The target is a DUF4404 family protein from a Leptospiraceae bacterium, possibly a single domain of it.

Target sequence: MIQDTISKIEENIKNTQNINDEKKEAILGLINSLKEEVIELSKTNHEDATTVANFTKVSTHEATKSTKDEELLGLSLKGLSQSVTKFEASHPDLVAVVNSICSSLSNSGF

Starting nanobody, numbered sequentially along its chain: QVQLQESGGGLVQPGGSLRLSCAASGTISDHNLMGWYRQAPGKERELVASIDEEDNTYYAESVEGRFTISRDNVKNTLYLQMNSLKPEDTAMYYCRDLQTRSWGQGTQVTVSS

A model of the two together, with the target as the first chain:
């Protein structure tokens, strides 16, 4: 389930025509790092790992739409950021990756 | 394989400043996400600040406005400028490349009167 969600995120990014290849590669690298962190989190906090993956999926979907809803993108990114705040102490790498994803999706000029 | 070496730690009085450096060598990822982490005695490590390849930055709430992360891609060096230091900033500070999951050896920062 979580692996399927990550695979769909990667497929969506690879297939979009709305961002240049350099930005695709950057975000795909972050998604790969997120995959590792979410799999590790799921060993002890499966439902929270699912929440992180789902917010990432919604956020990447909203960021790659041809006609953006900036307000909905902002809400989804806030949800993604919030989904990891309680793990700042126990999973700092997860928090760092999520913060970078949020920034990248905000700054990509979509 | 990336190798990381921190420097610039030391003893400083409250309100003082330090600048940490992290020299990176070896194979450096094209899509690097770098961070400064710290570990105080008896506590788990925590993320202090991170910077990605697009220079997007993140800061822990406890250091926001006092610390600045930056890097020099020509020298492959990551920096942490620490201003208005407090005793609770006392910790071993580590550089990390989150893409390769590499750690540096650490540099001690001690803030004491």
């Amino acid at each position: 389930m979580i692996q399927d969600t990550i695979s769909k995120i990667e497929e969506n990014i690879k297939n979009t025509q709305n961002i240049n290849d350099e930005k695709k590669e950057a975000i795909l690298g972050l998604i790969n790092s997120l995959k590792e962190e979410v799999i590790e989190l799921s060993k002890t906090n499966h439902e929270d790992a699912t929440t992180v993956a789902n917010f990432t999926k919604v956020s990447t979907h909203e960021a790659t739409k041809s006609t953006k809803d900036e307000e909905l993108l902002g809400l989804s990114l806030k949800g993604l950021s919030q989904s990891v705040t309680k793990f700042e102490a126990s999973h700092p790498d997860l928090v760092a990756v999520v913060n970078s994803i949020c920034s990248s999706l905000s700054n990509s000029g979509f | 394989q990336v190798q990381l070496q921190e420097s610039g730690g030391g003893l400083v009085q409250p309100g003082g400043s330090l600048r940490l450096s992290c020299a990176a060598s070896g194979t450096i990822s094209d899509h690097n996400l770098m961070g400064w982490y710290r570990q105080a005695p008896g506590k788990e490590r925590e993320l202090v600040a991170s910077i990605d390849e697009e220079d997007n930055t993140y800061y822990a709430e406890s250091v926001e406005g006092r610390f600045t992360i930056s890097r020099d891609n020509v020298k492959n060096t990551l920096y942490l400028q620490m201003n208005s230091l407090k005793p609770e900033d006392t910790a071993m500070y580590y550089c990390r490349d989150l893409q390769t999951r590499s750690w540096g050896q650490g540099t001690q920062v001690t803030v004491s009167s």

All structures and effects on binding described here come from computer predictions of the complex, not from measurements.

Q: The binder's Gln99, in CDR3, grazes the target's Leu30 and Ser33. What does Q99T do?

A: It is computed to be roughly neutral, so the starting design remains the parent, the design on which the next trial builds. Thr99 only brushes target Ser33, and there was probably little contact to lose.

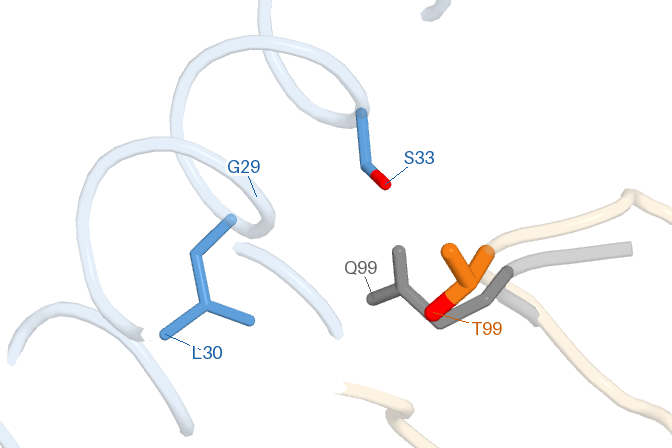
Q99T beside target Gly29, Leu30 and Ser33, with the old side chain gray, the new one orange and the target's residues blue. Only one of the repeated predictions is pictured each time, with dashes for its possible hydrogen bonds; only those that persist from model to model count as bonds in the text.

Q: In CDR2, binder Glu53 rests on target Ala26, while Tyr58 hydrogen-bonds to target Glu88 and lies against Asn99. Binder Arg96 in CDR3 forms a salt bridge with target Asp93. How does E53D/Y58P/R96G fare?

A: It is predicted to diminish binding greatly, and no reliable complex emerges. Glycine cannot keep the salt bridge and proline may distort the binder's strand, but the trial does not separate these effects.

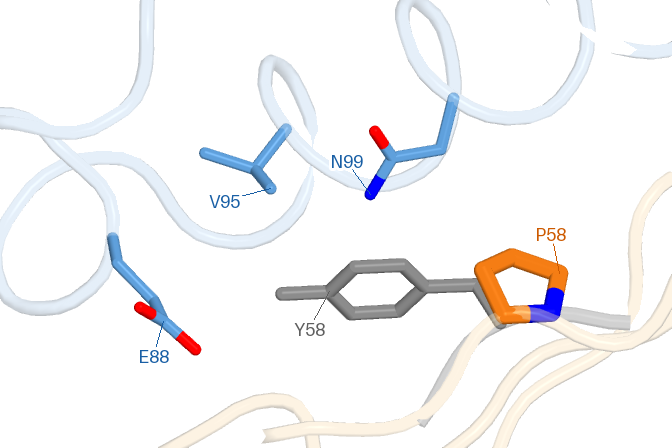
Y58P laid onto the parent's pose, near target Glu88, Val95 and Asn99.

Q: Binder Leu33 in CDR1 sits against target Ala96, Val97 and Ser100. Binder Ser50 skims that same alanine, and Glu54 pairs with target Lys23. What follows from L33G/S50T/E54T?

A: The set is computed to be strongly unfavorable, with no dependable binding pose. Removing leucine from a small hydrophobic patch is a plausible cause, though the other substitutions may contribute.

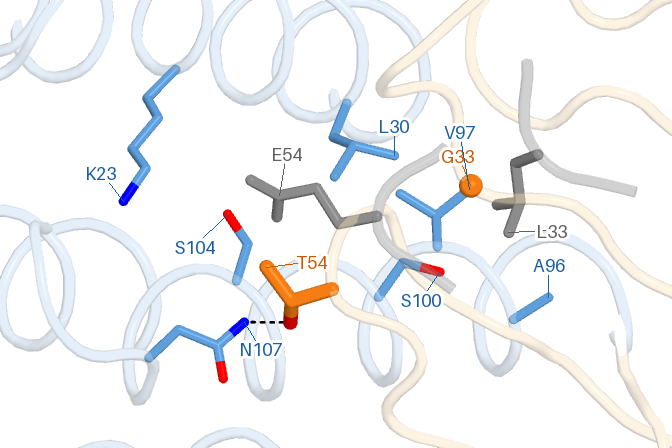
L33G and E54T with target residues including Lys23, Ala96, Val97 and Ser100.

Q: Binder His31 lies against target Glu25 and Ala26, Tyr58 meets target Glu88 and Asn99, and Leu98 leans on target Asp93. What is the effect of H31Y/Y58K/L98I?

A: It is predicted to boost binding, and this variant becomes the parent. Tyr31 has no steady contact, Lys58 keeps the packing on target Asn99 without the bond to Glu88, and Ile98 stays on target Asp93. Elsewhere, binder Glu54 gains a hydrogen bond to target Asn107. The binder may be seated a little better, but no single substitution can take the credit.

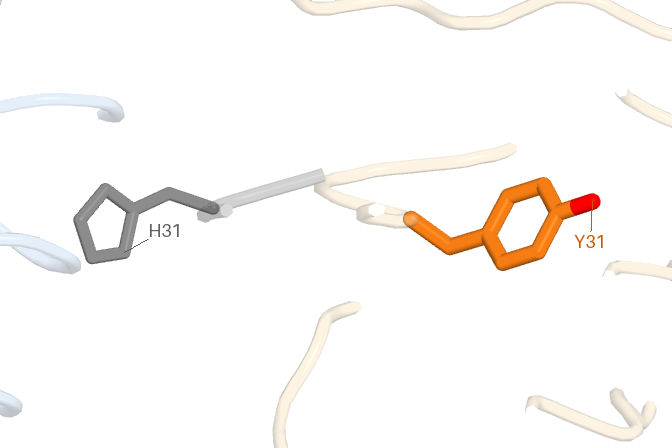
H31Y with the old binder laid onto the new pose, and no target residue near enough to draw.

Q: Binder Asp52 hydrogen-bonds to target Ser100, Ile98 touches target Asp93, and Arg101 now forms salt bridges with target Glu36 and Glu37. How does D52N/I98V/R101K compare?

A: It is expected to hurt, and the parent stays. Asn52 and Val98 keep their predecessors' partners, but Lys101 pairs only with target Glu37. Lysine may span neighboring carboxylates less well than arginine's broad tip, although the lost charge at 52 or the smaller side chain at 98 could also matter.

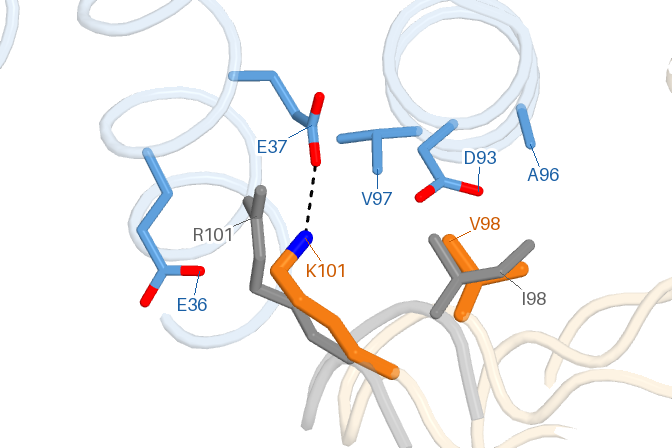
R101K and I98V with target Glu36, Glu37, Asp93, Ala96 and Val97.

Q: Binder Asp52 bonds to target Ser100, Asn56 rests on target Ser103, and Arg96 pairs with target Asp93. What about D52G/N56F/R96S?

A: This is computed to be very unfavorable, and the binder finds no convincing position. The set strips out a hydrogen-bonding group and a positive charge while putting a bulky ring by a polar surface, any of which could be responsible.

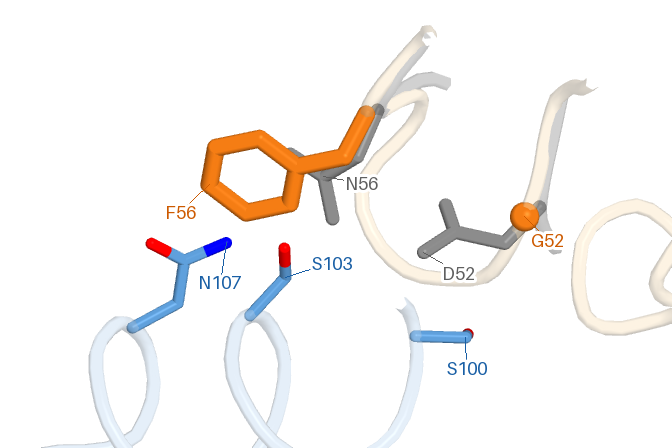
N56F and D52G laid onto the parent's pose, near target Ser100, Ser103 and Asn107.

Q: Binder Lys58 lies on target Asn99 and Ile98 on target Asp93. In this parent, binder Gln99 hydrogen-bonds to the backbone of target Gly29. What does K58S/I98N/Q99Y bring?

A: Binding is predicted to diminish sharply, with no trustworthy pose. Serine may be too short to reach, asparagine gives up hydrophobic surface, and tyrosine could crowd the target helix. Their shares are unknown.

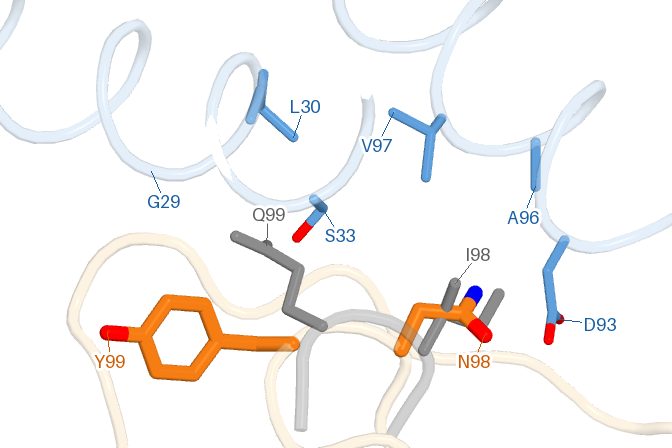
I98N and Q99Y laid onto the parent's pose, with target residues including Gly29, Ser33 and Asp93.

Q: Binder Glu53, Asn56 and Ile98 rest on target Ala26, Ser103 and Asp93, respectively. Where does E53D/N56I/I98M lead?

A: It is expected to hurt badly, and the complex cannot be modelled with confidence. Isoleucine may suit the polar surface near position 56 poorly, or flexible methionine may fill the space at 98 less snugly.

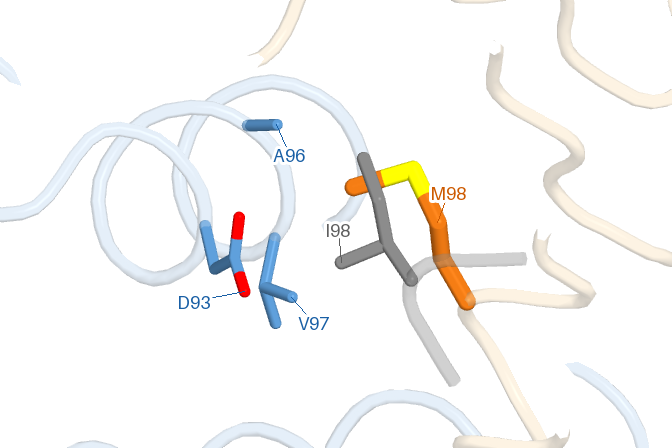
I98M beside target Asp93, Ala96 and Val97.

Q: With binder Gln99 bonded to the backbone of target Gly29, what does Q99T alone do to the present parent?

A: Here it is computed to be strongly unfavorable. Thr99 merely grazes target Ser33, and binder Glu53 loses its contact with target Ala26. Threonine is probably too short to make the backbone bond. The starting design lacked that bond, which may be why it tolerated the same substitution.

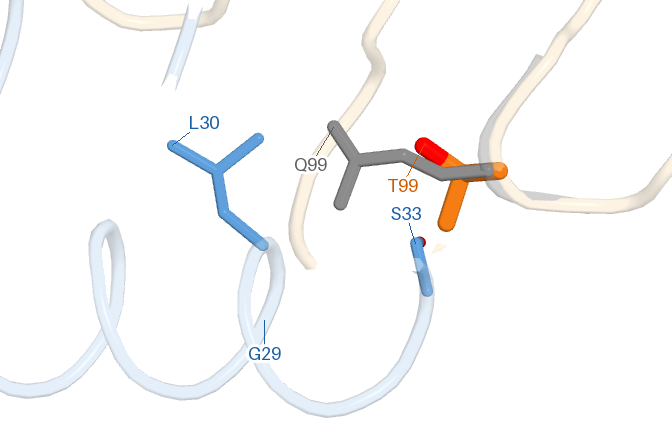
Q99T near target Gly29, Leu30 and Ser33.

Q: Binder Ser29 in CDR1 makes no steady contact with the target. How does S29L fare?

A: A large drop in binding is predicted, and no reliable pose is found. The contacts do not explain this, though leucine might alter the loop's shape.

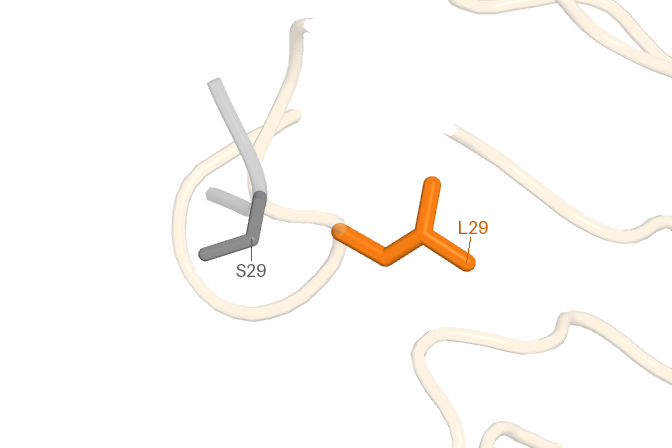
S29L laid onto the parent's pose, with no target residue close enough to show.

Q: Binder Glu53 packs against target Ala26. What happens with E53G?

A: It is expected to help, and it is carried forward into the new parent. Gly53 has no lasting contact with the target, so the gain seems to come from elsewhere. Glycine may relax the CDR2 turn, or relieve an acidic stretch of the binder of a charge that had no partner.

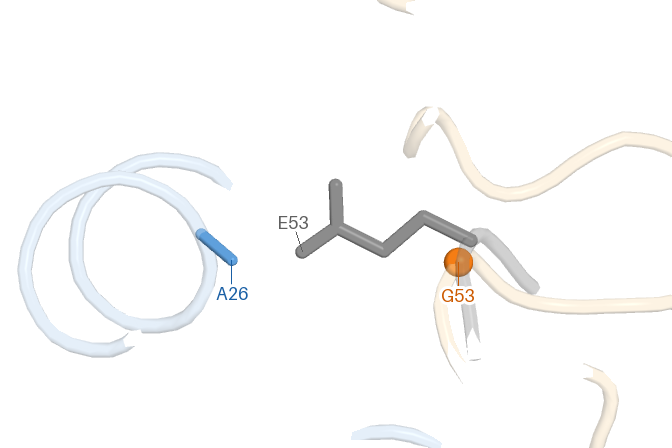
E53G beside target Ala26.

Q: In the parent carrying Gly53, binder Gln99 lightly touches target Gly29, Leu30 and Ser33. What does Q99T do in this setting?

A: It is predicted to diminish binding. Thr99 brushes only target Ser33, while binder Tyr31 settles on target Glu25 and binder Glu54 loses its hydrogen bond to target Asn107. These distant changes suggest that shortening the side chain lets the whole binder shift.

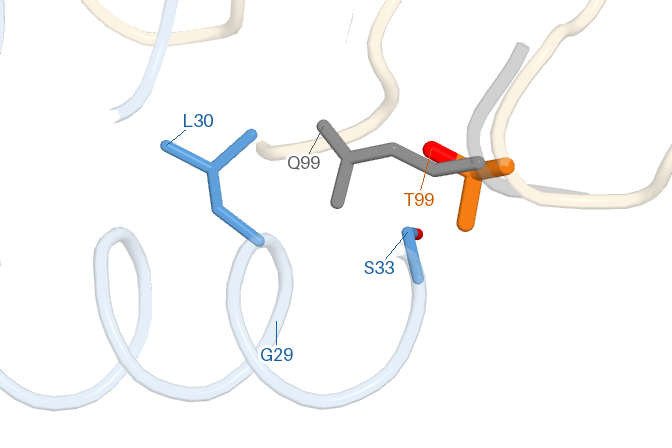
Q99T with target Gly29, Leu30 and Ser33.

Q: Binder Ile98 lies against target Asp93. How does I98Q compare?

A: It is computed to be highly unfavorable, leaving no credible pose. Although the partner is an aspartate, the site also borders target Ala96 and Val97, and probably prefers a compact hydrocarbon side chain to a polar amide.

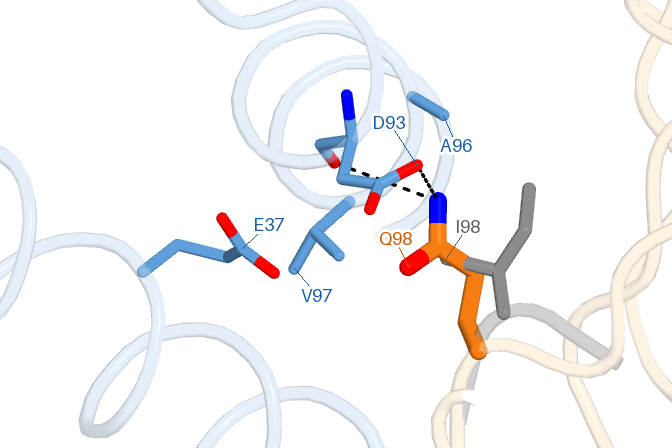
I98Q near target Glu37, Asp93, Ala96 and Val97.

Q: Binder Arg101 forms a salt bridge with target Glu37. What comes of R101H?

A: It is expected to hurt severely, and the binder's placement becomes uncertain. Histidine is shorter and mostly uncharged at neutral pH, so it likely cannot maintain the ion pair.

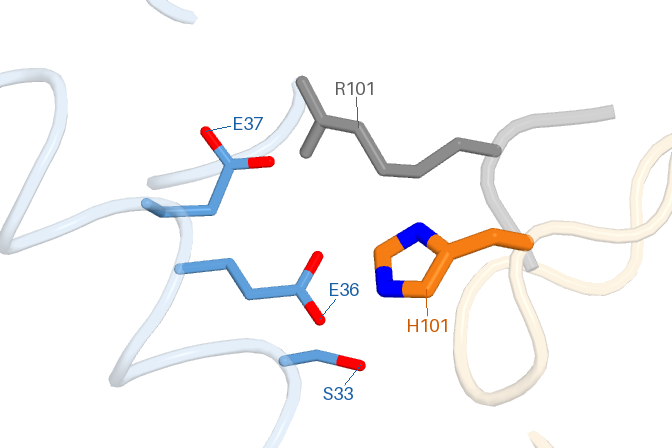
R101H beside target Ser33, Glu36 and Glu37.

Q: Binder Asn32 and Asp55 have no steady target contacts, while Gln99 skims target Gly29, Leu30 and Ser33. What is the result of N32H/D55G/Q99T?

A: The combination is computed to be unfavorable. His32 and Gly55 make no lasting contact either, and Thr99 grazes only target Ser33. Q99T alone is also predicted to hurt this parent, so it may account for the loss.

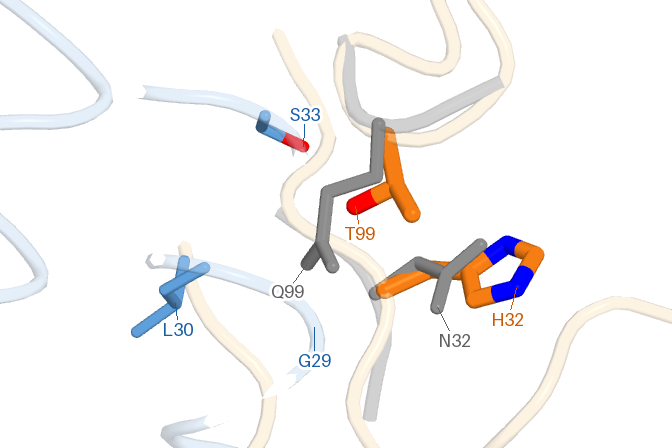
Q99T and N32H, with target Gly29, Leu30 and Ser33.

Q: Neither Tyr31 nor Met34 of the binder steadily touches the target, and Gln99 sits loosely by target Gly29, Leu30 and Ser33. What does Y31H/M34V/Q99P do?

A: It is predicted to diminish binding markedly. His31 packs against target Glu25, Ala26 and Gly29 and hydrogen-bonds to their backbone, Val34 makes no steady contact, and Pro99 brushes target Ser33 and Glu36. Binder Asp30, however, ends up close to target Glu25. Repulsion between these acids, or disturbed loop shapes, may outweigh the added bonds.

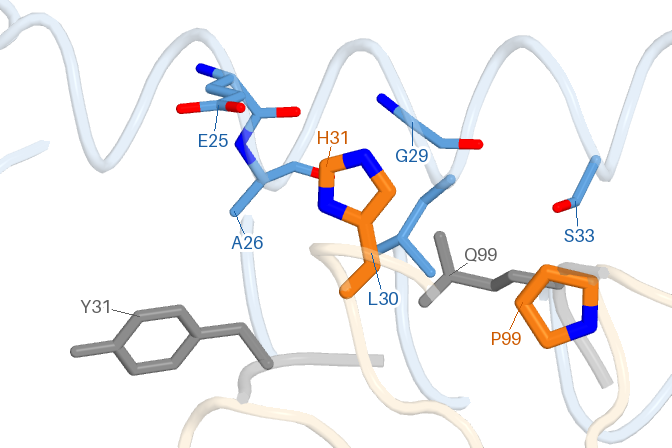
Y31H and Q99P with target Glu25, Ala26, Gly29, Leu30 and Ser33.

Q: Binder Glu54 pairs with target Lys23 and hydrogen-bonds to Asn107. Binder Arg96 forms a salt bridge with target Asp93, which Ile98 also touches. How does E54F/R96Y/I98L turn out?

A: It is expected to hurt a great deal. Phe54 packs against target Lys23, Ala26, Ser104 and Phe110. Tyr96 rests on target Asp93 and hydrogen-bonds to it, and Leu98 touches both that aspartate and target Val97. Binder Asn56 gains a bond to target Asn107, while framework Tyr37 comes off target Pro92. The extra packing apparently cannot make up for the lost charge pairing, though the cost cannot be assigned to one position.

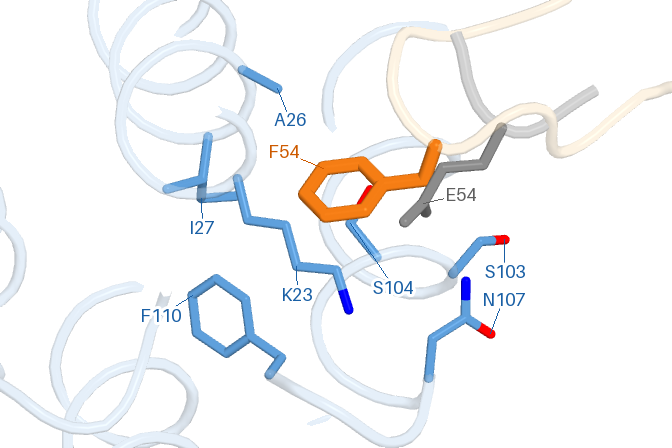
E54F among target residues including Lys23, Ala26, Ser104, Asn107 and Phe110.

Q: Binder Ile98 packs against the acidic Asp93 of the target. What about I98R?

A: It is computed to be very unfavorable, with no dependable pose. An opposite charge nearby is evidently not enough. As with glutamine, a long polar side chain probably fits this partly hydrophobic site poorly, and binder Arg96 already pairs with the aspartate.

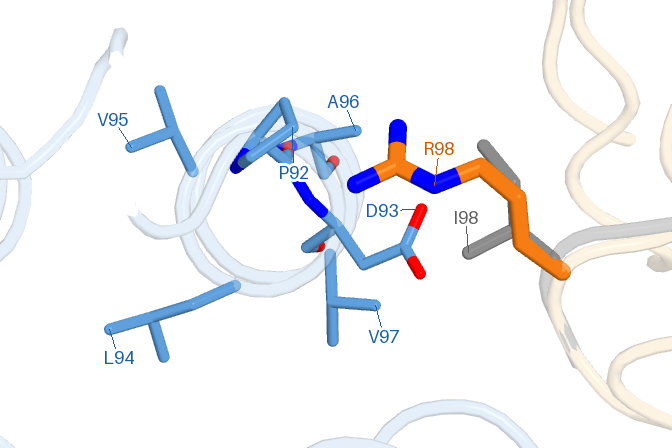
I98R laid onto the parent's pose, beside target Pro92 through Val97.

Q: Binder Glu54 has a salt bridge to target Lys23 and a hydrogen bond to target Asn107. What does E54D change?

A: Predicted binding is about the same, and the parent is kept. The shorter Asp54 retains the bond to target Asn107 but loses the salt bridge, suggesting that the pairing with target Lys23 adds little.

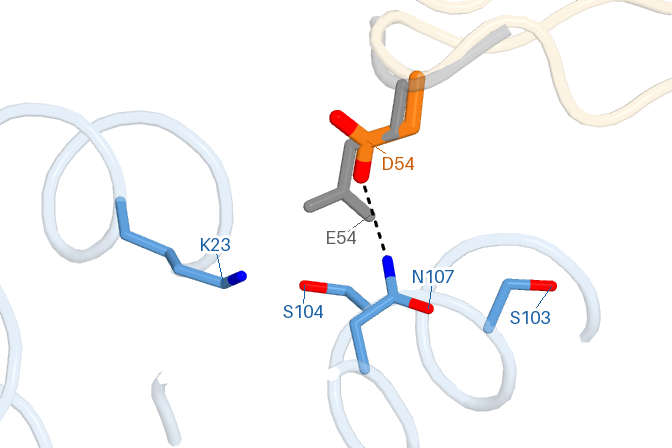
E54D with target Lys23, Ser103, Ser104 and Asn107.

The best design overall carries H31Y/E53G/Y58K/L98I. It is predicted to bind far better than the starting nanobody, and its interface is modelled with confidence.

Final sequence: QVQLQESGGGLVQPGGSLRLSCAASGTISDYNLMGWYRQAPGKERELVASIDGEDNTKYAESVEGRFTISRDNVKNTLYLQMNSLKPEDTAMYYCRDIQTRSWGQGTQVTVSS

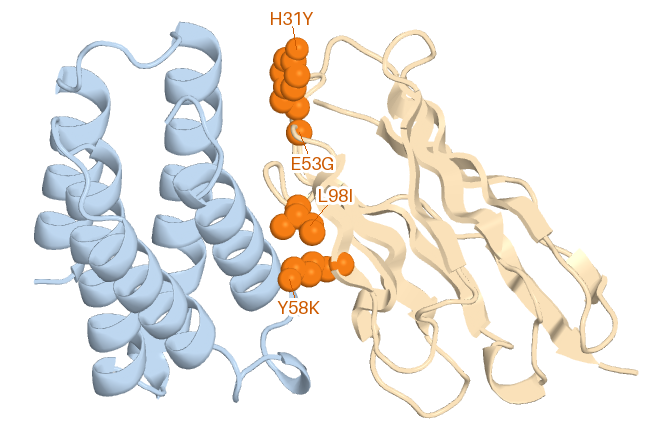
The whole final complex, with the target pale blue, the binder pale orange and the side chains that differ from the start as orange spheres.

The predictions favor a binder that covers the target helix from Pro92 to Ser103, with hydrophobic packing in the middle and polar partners around it. Binder Leu33 covers target Ala96, Val97 and Ser100, while binder Tyr37 rests on target Pro92 and bonds to Asp93. That aspartate also takes a positive charge from binder Arg96 and packing from Ile98. Farther along, binder Lys58 lies on target Asn99, Asp52 bonds to target Ser100, and Asn56 meets target Ser103. Most of these binder residues are changed only in combinations, and Tyr37 never is, so their individual importance is inferred.

Single substitutions give firmer guidance. On the binder, the predictions favor compact, hydrophobic isoleucine at 98, arginine at 101 facing target Glu37, glycine at 53 and, in the improved designs, glutamine at 99. Either glutamate or aspartate at 54 can bond to target Asn107. They argue against long polar side chains at 98, histidine at 101 and leucine at 29, and more tentatively against losing Arg96 or bringing an acid close to target Glu25. Extra contacts alone do not ensure better predicted binding to this target.